The target is a DUF2007 domain-containing protein from Flavobacteriales: MGLMKIFSGSEILAQALQAKIEAVGVNTIVKNNIQSAKLAGFGTADQAVEVFIQEIDFGKANPVIEEFRMSI

Our starting binder is this nanobody, numbered sequentially along its chain: QVQLQESGGGLVQAGGSLRLSCAASGTTFRFYTMGWYRQAPGKEREFVATITDRGSTNYADSVKGRFTISRDNAKNTVYLQMNSLKPEDTAVYYCAVSIAIGARSESDFNYWGQGTQVTVSS

Every structure and binding verdict here comes from computation, with no experimental measurement behind it.

We begin with tyrosine in place of Gly102, in the binder's CDR3 loop, where the glycine just grazes the target's Ser8 and Gln47. The predicted verdict on this mutant: an impaired binder. It has no reliable modelled position on the target, perhaps because the loop needs glycine's small size or backbone freedom. The starting design remains the parent sequence.

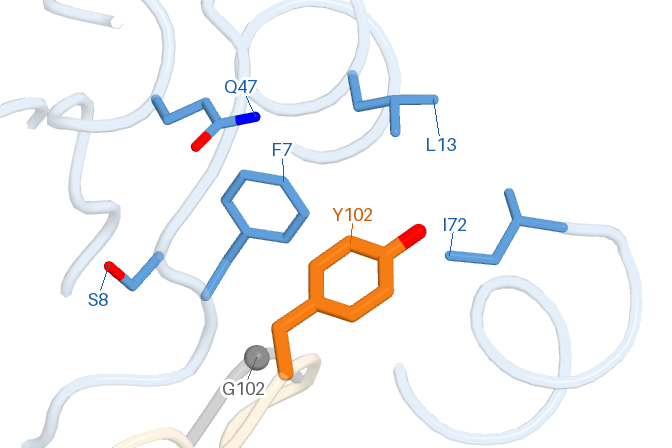
Tyrosine in place of Gly102 near target Phe7, Ser8 and Gln47, with the old residue gray, the new one orange and target residues blue. Each close-up shows one of several predicted models, with close polar atoms joined by dashes; the text goes by what most predictions agree on, which may be fewer bonds.

Next comes phenylalanine in place of Tyr111, a CDR3 residue that brushes the target's Phe58. It is worth a look, because removing the hydroxyl hardly moves predicted binding. The new ring and binder Val2 both settle against Phe58, while hydrogen bonds come and go elsewhere. These shifts apparently add up to little, and we keep the tyrosine.

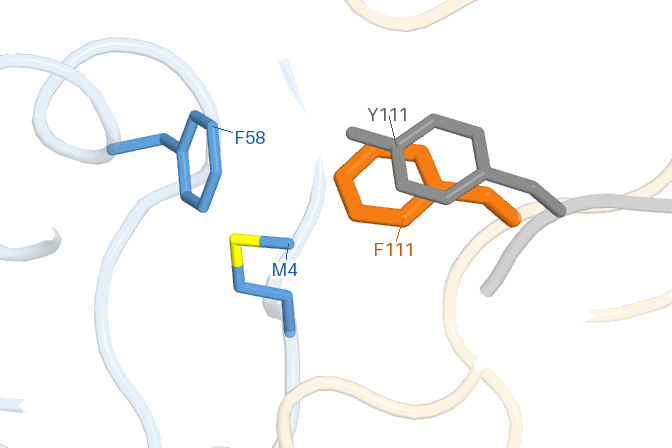
Phenylalanine in place of Tyr111, with target Met4 and Phe58.

Over in CDR2, we have tryptophan in place of Asp53, which lies against the target's Arg69 and forms a salt bridge with it. The effect on computed binding is about neutral. Tryptophan gives up the charge pairing but covers target Arg69 and Met70. An aromatic face pairs well with arginine, so one interaction plausibly pays for the other. Asp53 stays.

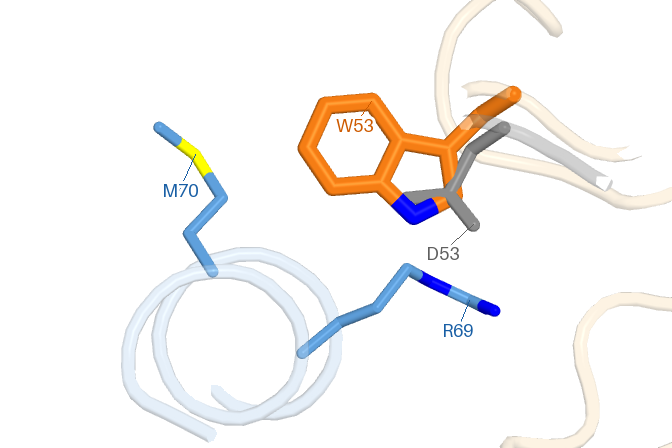
Tryptophan in place of Asp53, with target Arg69 and Met70.

Now take threonine in place of Gly102, the binder residue lightly touching target Ser8 and Gln47. The computed verdict: a weaker binder than the parent sequence. No convincing bound arrangement emerges. Threonine is much smaller than tyrosine, which suggests that even a modest side chain is unwelcome here.

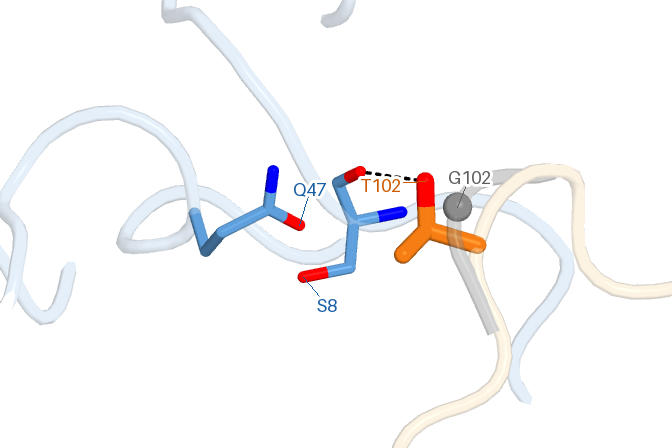
Threonine in place of Gly102, with target Ser8 and Gln47.

The next mutant combines tryptophan in place of Asp53, tyrosine in place of Ile101 and leucine in place of Gly102. In the parent sequence, Asp53 pairs with target Arg69, and Gly102 skims target Ser8 and Gln47. Ile101 makes backbone hydrogen bonds to the target's strand at Ile6 and Ser8, and nestles among its Phe7, Ile65, Phe68 and Arg69. The combination deserves a look, because it impairs predicted binding. The complex is too uncertain to read. Losing glycine could be enough to explain that, but we cannot separate the substitutions.

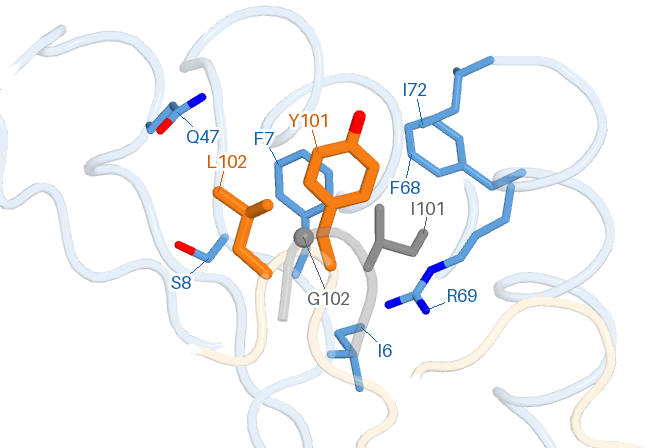
Tyrosine in place of Ile101 and leucine in place of Gly102, with target Phe7, Ser8, Phe68 and Arg69.

Turning to CDR1, we have isoleucine in place of Thr28, which only just reaches the target's Glu66. The effect on predicted binding is favorable. Isoleucine makes no lasting contact itself, but its neighbors shift. Binder Phe31 loses contacts along the target's helix, while binder Tyr32 and Arg30 approach target Arg69. Binder Asn110 also gains a hydrogen bond to the backbone of target Lys5. The benefit may be indirect, through how the loop sits. This mutant becomes the parent sequence.

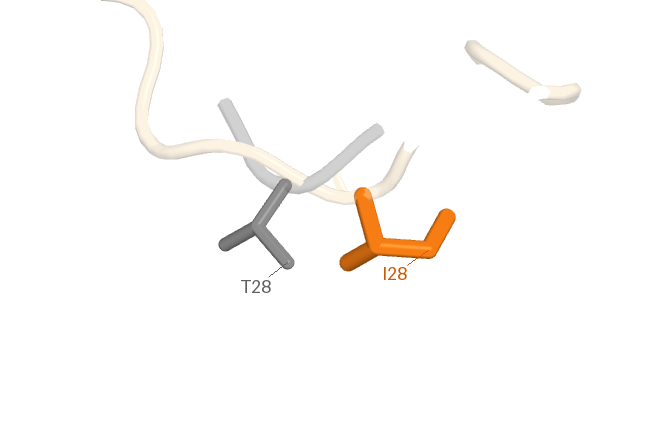
Isoleucine in place of Thr28, with the old binder laid onto the new pose.

Consider threonine in place of Ile99, a CDR3 side chain resting on the target's Met4, Ile6 and Phe58. The verdict from the prediction: an impaired binder. This mutant cannot be placed on the target with confidence. In this background, a smaller, more polar residue probably covers that greasy patch less well.

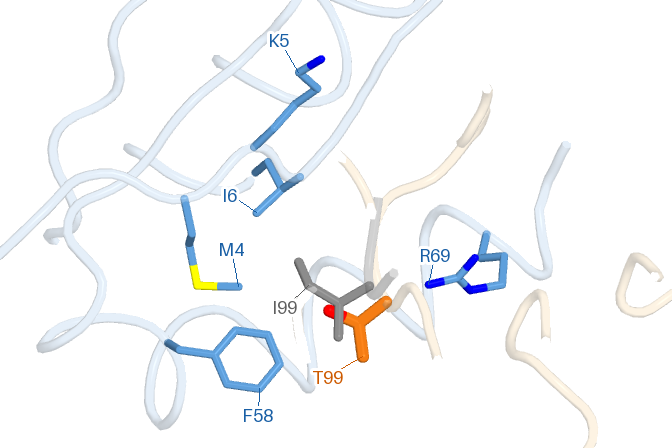
Threonine in place of Ile99, with target Met4, Ile6 and Phe58.

Here is leucine in place of Asp53, the binder's salt-bridge partner for target Arg69. It merits attention, because it severely impairs predicted binding. There is no dependable complex to inspect. Leucine offers arginine neither aspartate's charge nor tryptophan's aromatic face, so hydrophobic bulk alone seems inadequate.

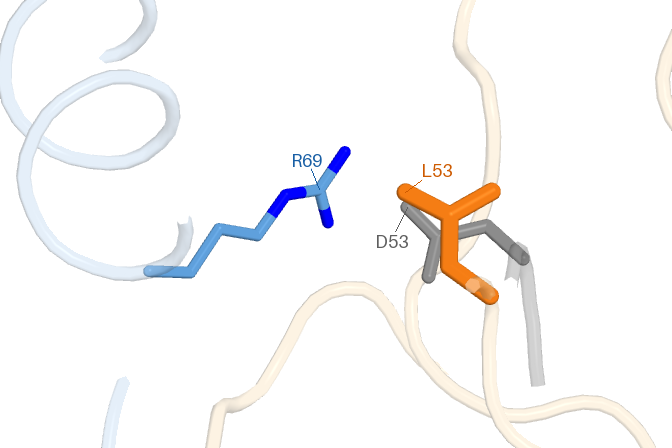
Leucine in place of Asp53, with target Arg69.

Back in CDR3, we have alanine in place of Ser107, which makes glancing contact with the target's Lys5. The effect on modelled binding is detrimental. Alanine has no consistent partner, and CDR1 slips toward its earlier arrangement, with binder Phe31 regaining target Glu66 and binder Tyr32 leaving target Arg69. The serine hydroxyl may help organize its loop, though the contacts don't establish that.

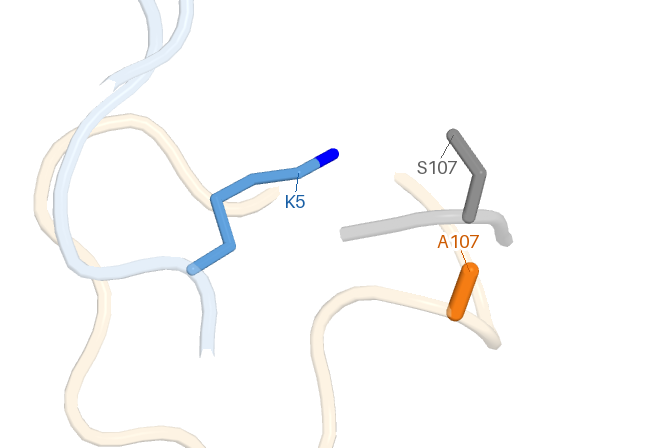
Alanine in place of Ser107, with target Lys5.

Now we have histidine in place of Arg30, whose positive charge in CDR1 sits close to that of the target's Arg69. The predicted verdict: an improved binder. Histidine lies against both Glu66 and Arg69 on the target's helix. Being mostly uncharged, its ring probably eases the repulsion while adding contact. His30 joins Ile28 in the parent sequence.

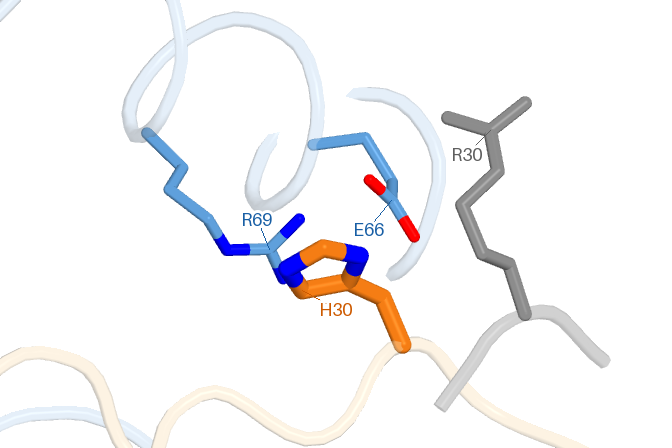
Histidine in place of Arg30, with target Glu66 and Arg69.

Next is tyrosine in place of Arg104, a CDR3 residue with no persistent target contact in this parent sequence. It is worth examining, because it weakens computed binding. Tyrosine reaches the target's Phe42 and Gln47, but binder Ser107 and Asn110 lose their hydrogen bonds to target Lys5. The new contact seems to cost more along the strand than it earns.

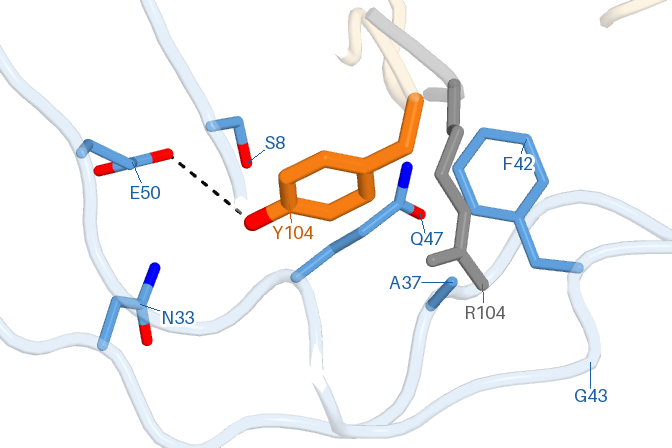
Tyrosine in place of Arg104, with target Phe42, Gln47 and Glu50.

Then comes threonine in place of Ile28, restoring the original residue where the binder's isoleucine has no regular target partner. The effect on predicted binding is strongly detrimental. Threonine finds no partner either, and the only gain is binder Ile101 meeting target Phe68. The contacts don't explain so large a drop, but both directions of this swap favor isoleucine, which stays.

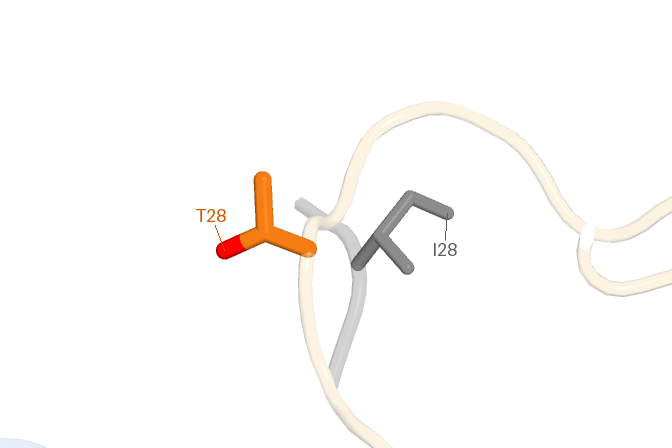
Threonine in place of Ile28, with the old binder superimposed on the new pose.

With His30 present, we revisit threonine in place of Ile99, whose side chain now leans on target Met4 and Ile6. The computed verdict: an impaired binder. Threonine only skims target Met4, Lys5 and Ile6. Binder His30 also loses target Arg69, and binder Asn110 loses its bond to Lys5. Here threonine appears to surrender hydrophobic contact without getting a hydrogen bond in return.

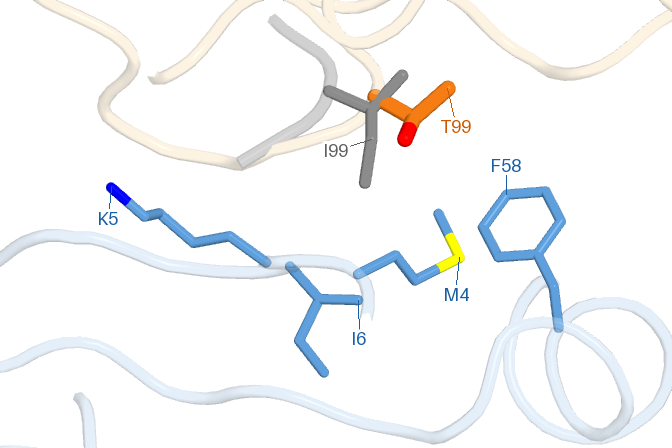
Threonine in place of Ile99, with target Met4, Lys5 and Ile6.

Now take tyrosine in place of Phe29, arginine in place of His30 and threonine in place of Ile99 together. Of the old binder residues, Phe29 touches target Phe58, His30 touches target Glu66 and Arg69, and Ile99 touches target Met4 and Ile6. The combination is worth a look, because it improves predicted binding.

Tyr29 spans target Met4 and Phe58, and Arg30 now forms a salt bridge with target Glu66. Thr99 holds on to Met4 and hydrogen-bonds to the backbone of target Lys5, while binder Ile28 reaches Phe58. Arg30 and Thr99 each fare worse in the earlier single comparisons, so their finding polar partners here may matter. Still, no one substitution can take the credit, and all three enter the parent sequence.

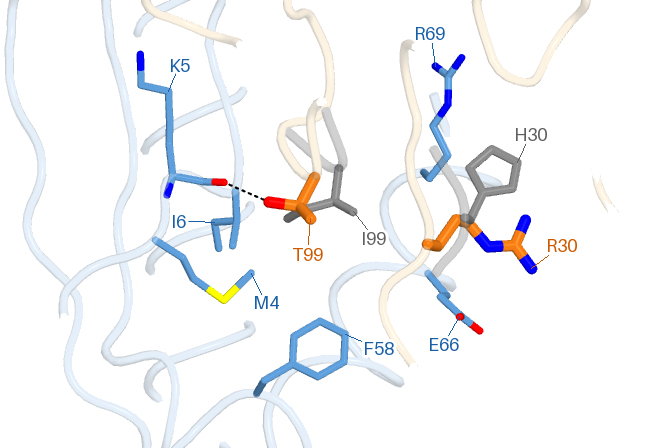
Threonine in place of Ile99 and arginine in place of His30, with target Met4, Lys5, Glu66 and Arg69.

On this background we have valine in place of Asp53, which still pairs with the target's Arg69. The effect on computed binding is strongly detrimental, and no trustworthy binding geometry emerges. As with leucine, the likely trouble is an aliphatic side chain that removes the salt bridge and supplies no aromatic ring to compensate.

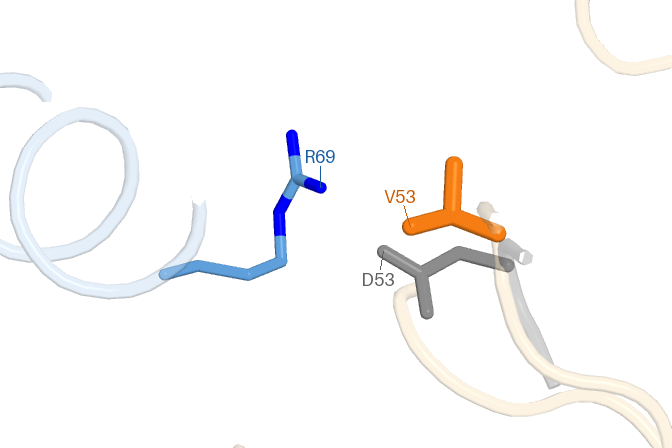
Valine in place of Asp53, with target Arg69.

Next we have isoleucine in place of Gly102, which at this stage faintly touches target Ser8. The predicted verdict: a greatly impaired binder. Isoleucine meets target Phe7, but binder Ile101 loses its backbone bond to Ser8, which bonds to binder Asp108 instead. Binder Arg104 also leaves target Gln47. A side chain at 102 seems to disturb the backbone pairing, which would fit every replacement tried there.

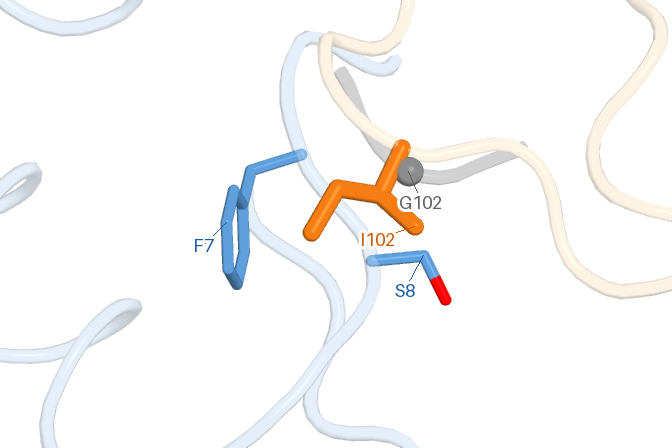
Isoleucine in place of Gly102, with target Phe7 and Ser8.

Consider lysine in place of Arg30, the CDR1 residue salt-bridged to the target's Glu66. It deserves attention, because it improves modelled binding. Lysine lies against target Phe58 and Glu66, without that salt bridge. Binder Ile28 gains target Met4 and Glu55, and binder Ala100 adds a backbone hydrogen bond with target Lys5. The slimmer side chain may let both loops sit more snugly. Lys30 passes into the parent sequence.

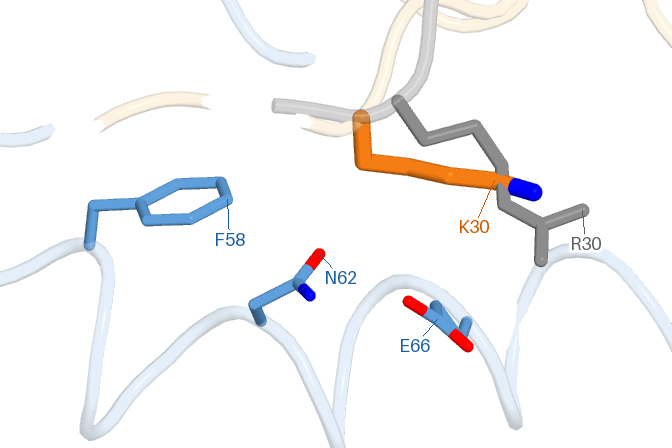
Lysine in place of Arg30, with target Phe58, Asn62 and Glu66.

Here is aspartate in place of Ile101, whose backbone pairs with target Ile6 and Ser8 while its side chain sits among target Phe7, Ile65 and Arg69. The effect on predicted binding is strongly detrimental. Aspartate keeps the backbone bonds and even forms a salt bridge with Arg69, but abandons Phe7 and Ile65. Binder Arg54 also loses contacts with target Arg69 and Ile72. A charge pair probably cannot repay the lost hydrophobic contact and the cost of taking a carboxylate out of water.

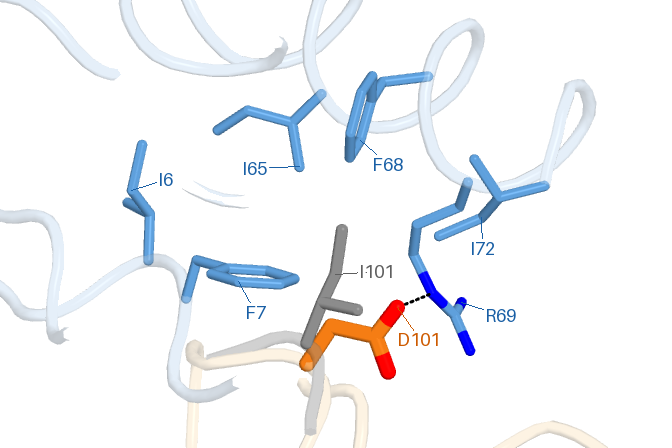
Aspartate in place of Ile101, with target Phe7, Ile65 and Arg69.

Another mutant carries leucine in place of Ile28, leucine in place of Arg54 and asparagine in place of Ile101. In the parent sequence, Ile28 rests on target Met4, Glu55 and Phe58. Arg54 hydrogen-bonds to the target's backbone at Arg69 and Ile72, despite the nearby like charge, and Ile101 holds the strand and hydrophobic patch just described. The computed verdict: a greatly impaired binder. Its placement on the target is unresolved. A polar residue at 101 is a reasonable suspect, given aspartate's result, but any of the three could contribute.

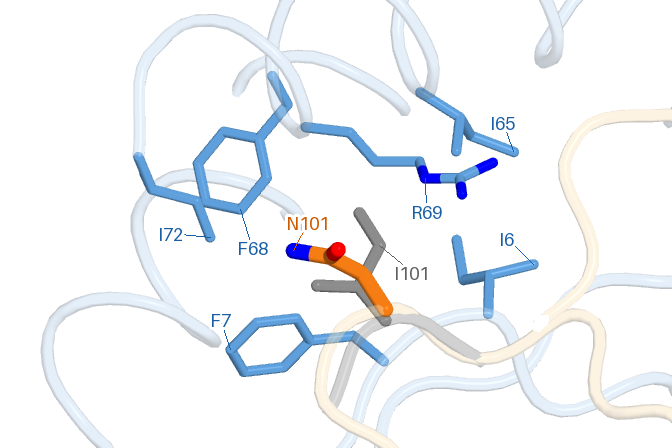
Asparagine in place of Ile101, with target Phe7, Ile65, Phe68 and Arg69.

The best design is therefore the parent sequence carrying Ile28, Tyr29, Lys30 and Thr99. Its interface is confidently modelled, and it is predicted to bind far better than the start: QVQLQESGGGLVQAGGSLRLSCAASGTIYKFYTMGWYRQAPGKEREFVATITDRGSTNYADSVKGRFTISRDNAKNTVYLQMNSLKPEDTAVYYCAVSTAIGARSESDFNYWGQGTQVTVSS

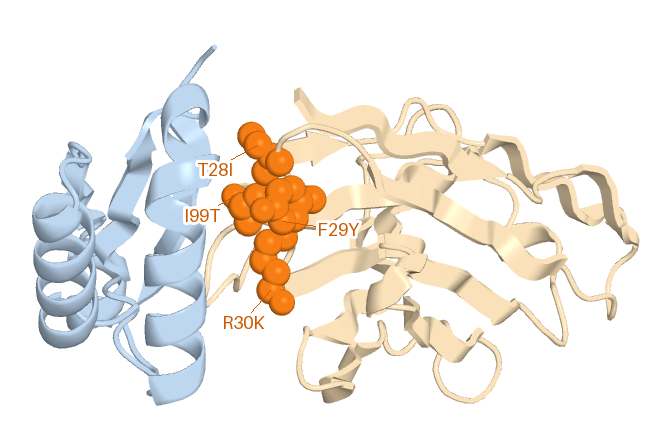
The whole final complex, with the target pale blue, the binder pale orange and side chains that differ from the start as orange spheres.

So what does this target want? The predictions favor a CDR3 whose backbone, at Ala100 and Ile101, pairs with the target's strand at Lys5, Ile6 and Ser8. They favor hydrophobic isoleucine at binder position 101, against target Phe7 and Ile65, followed by glycine at 102, with serine kept at 107. In CDR2, aspartate at 53 suits target Arg69, with tryptophan about equal in the starting background, while binder Arg54 holds the nearby target backbone.

In CDR1, they favor isoleucine at 28 and an aromatic ring at 29, both beside target Phe58, and lysine at 30, reaching target Glu66. Position 99 depends on its company: isoleucine is preferred in the single comparisons, and threonine succeeds only in the combination where it bonds to the target's backbone.

The predictions discourage replacing the binder's Gly102, putting a negative charge at 101, aliphatic residues at 53, threonine at 28 and tyrosine at 104. They also suggest caution about any new side-chain contact that costs the binder its hydrogen bonds along the target's strand.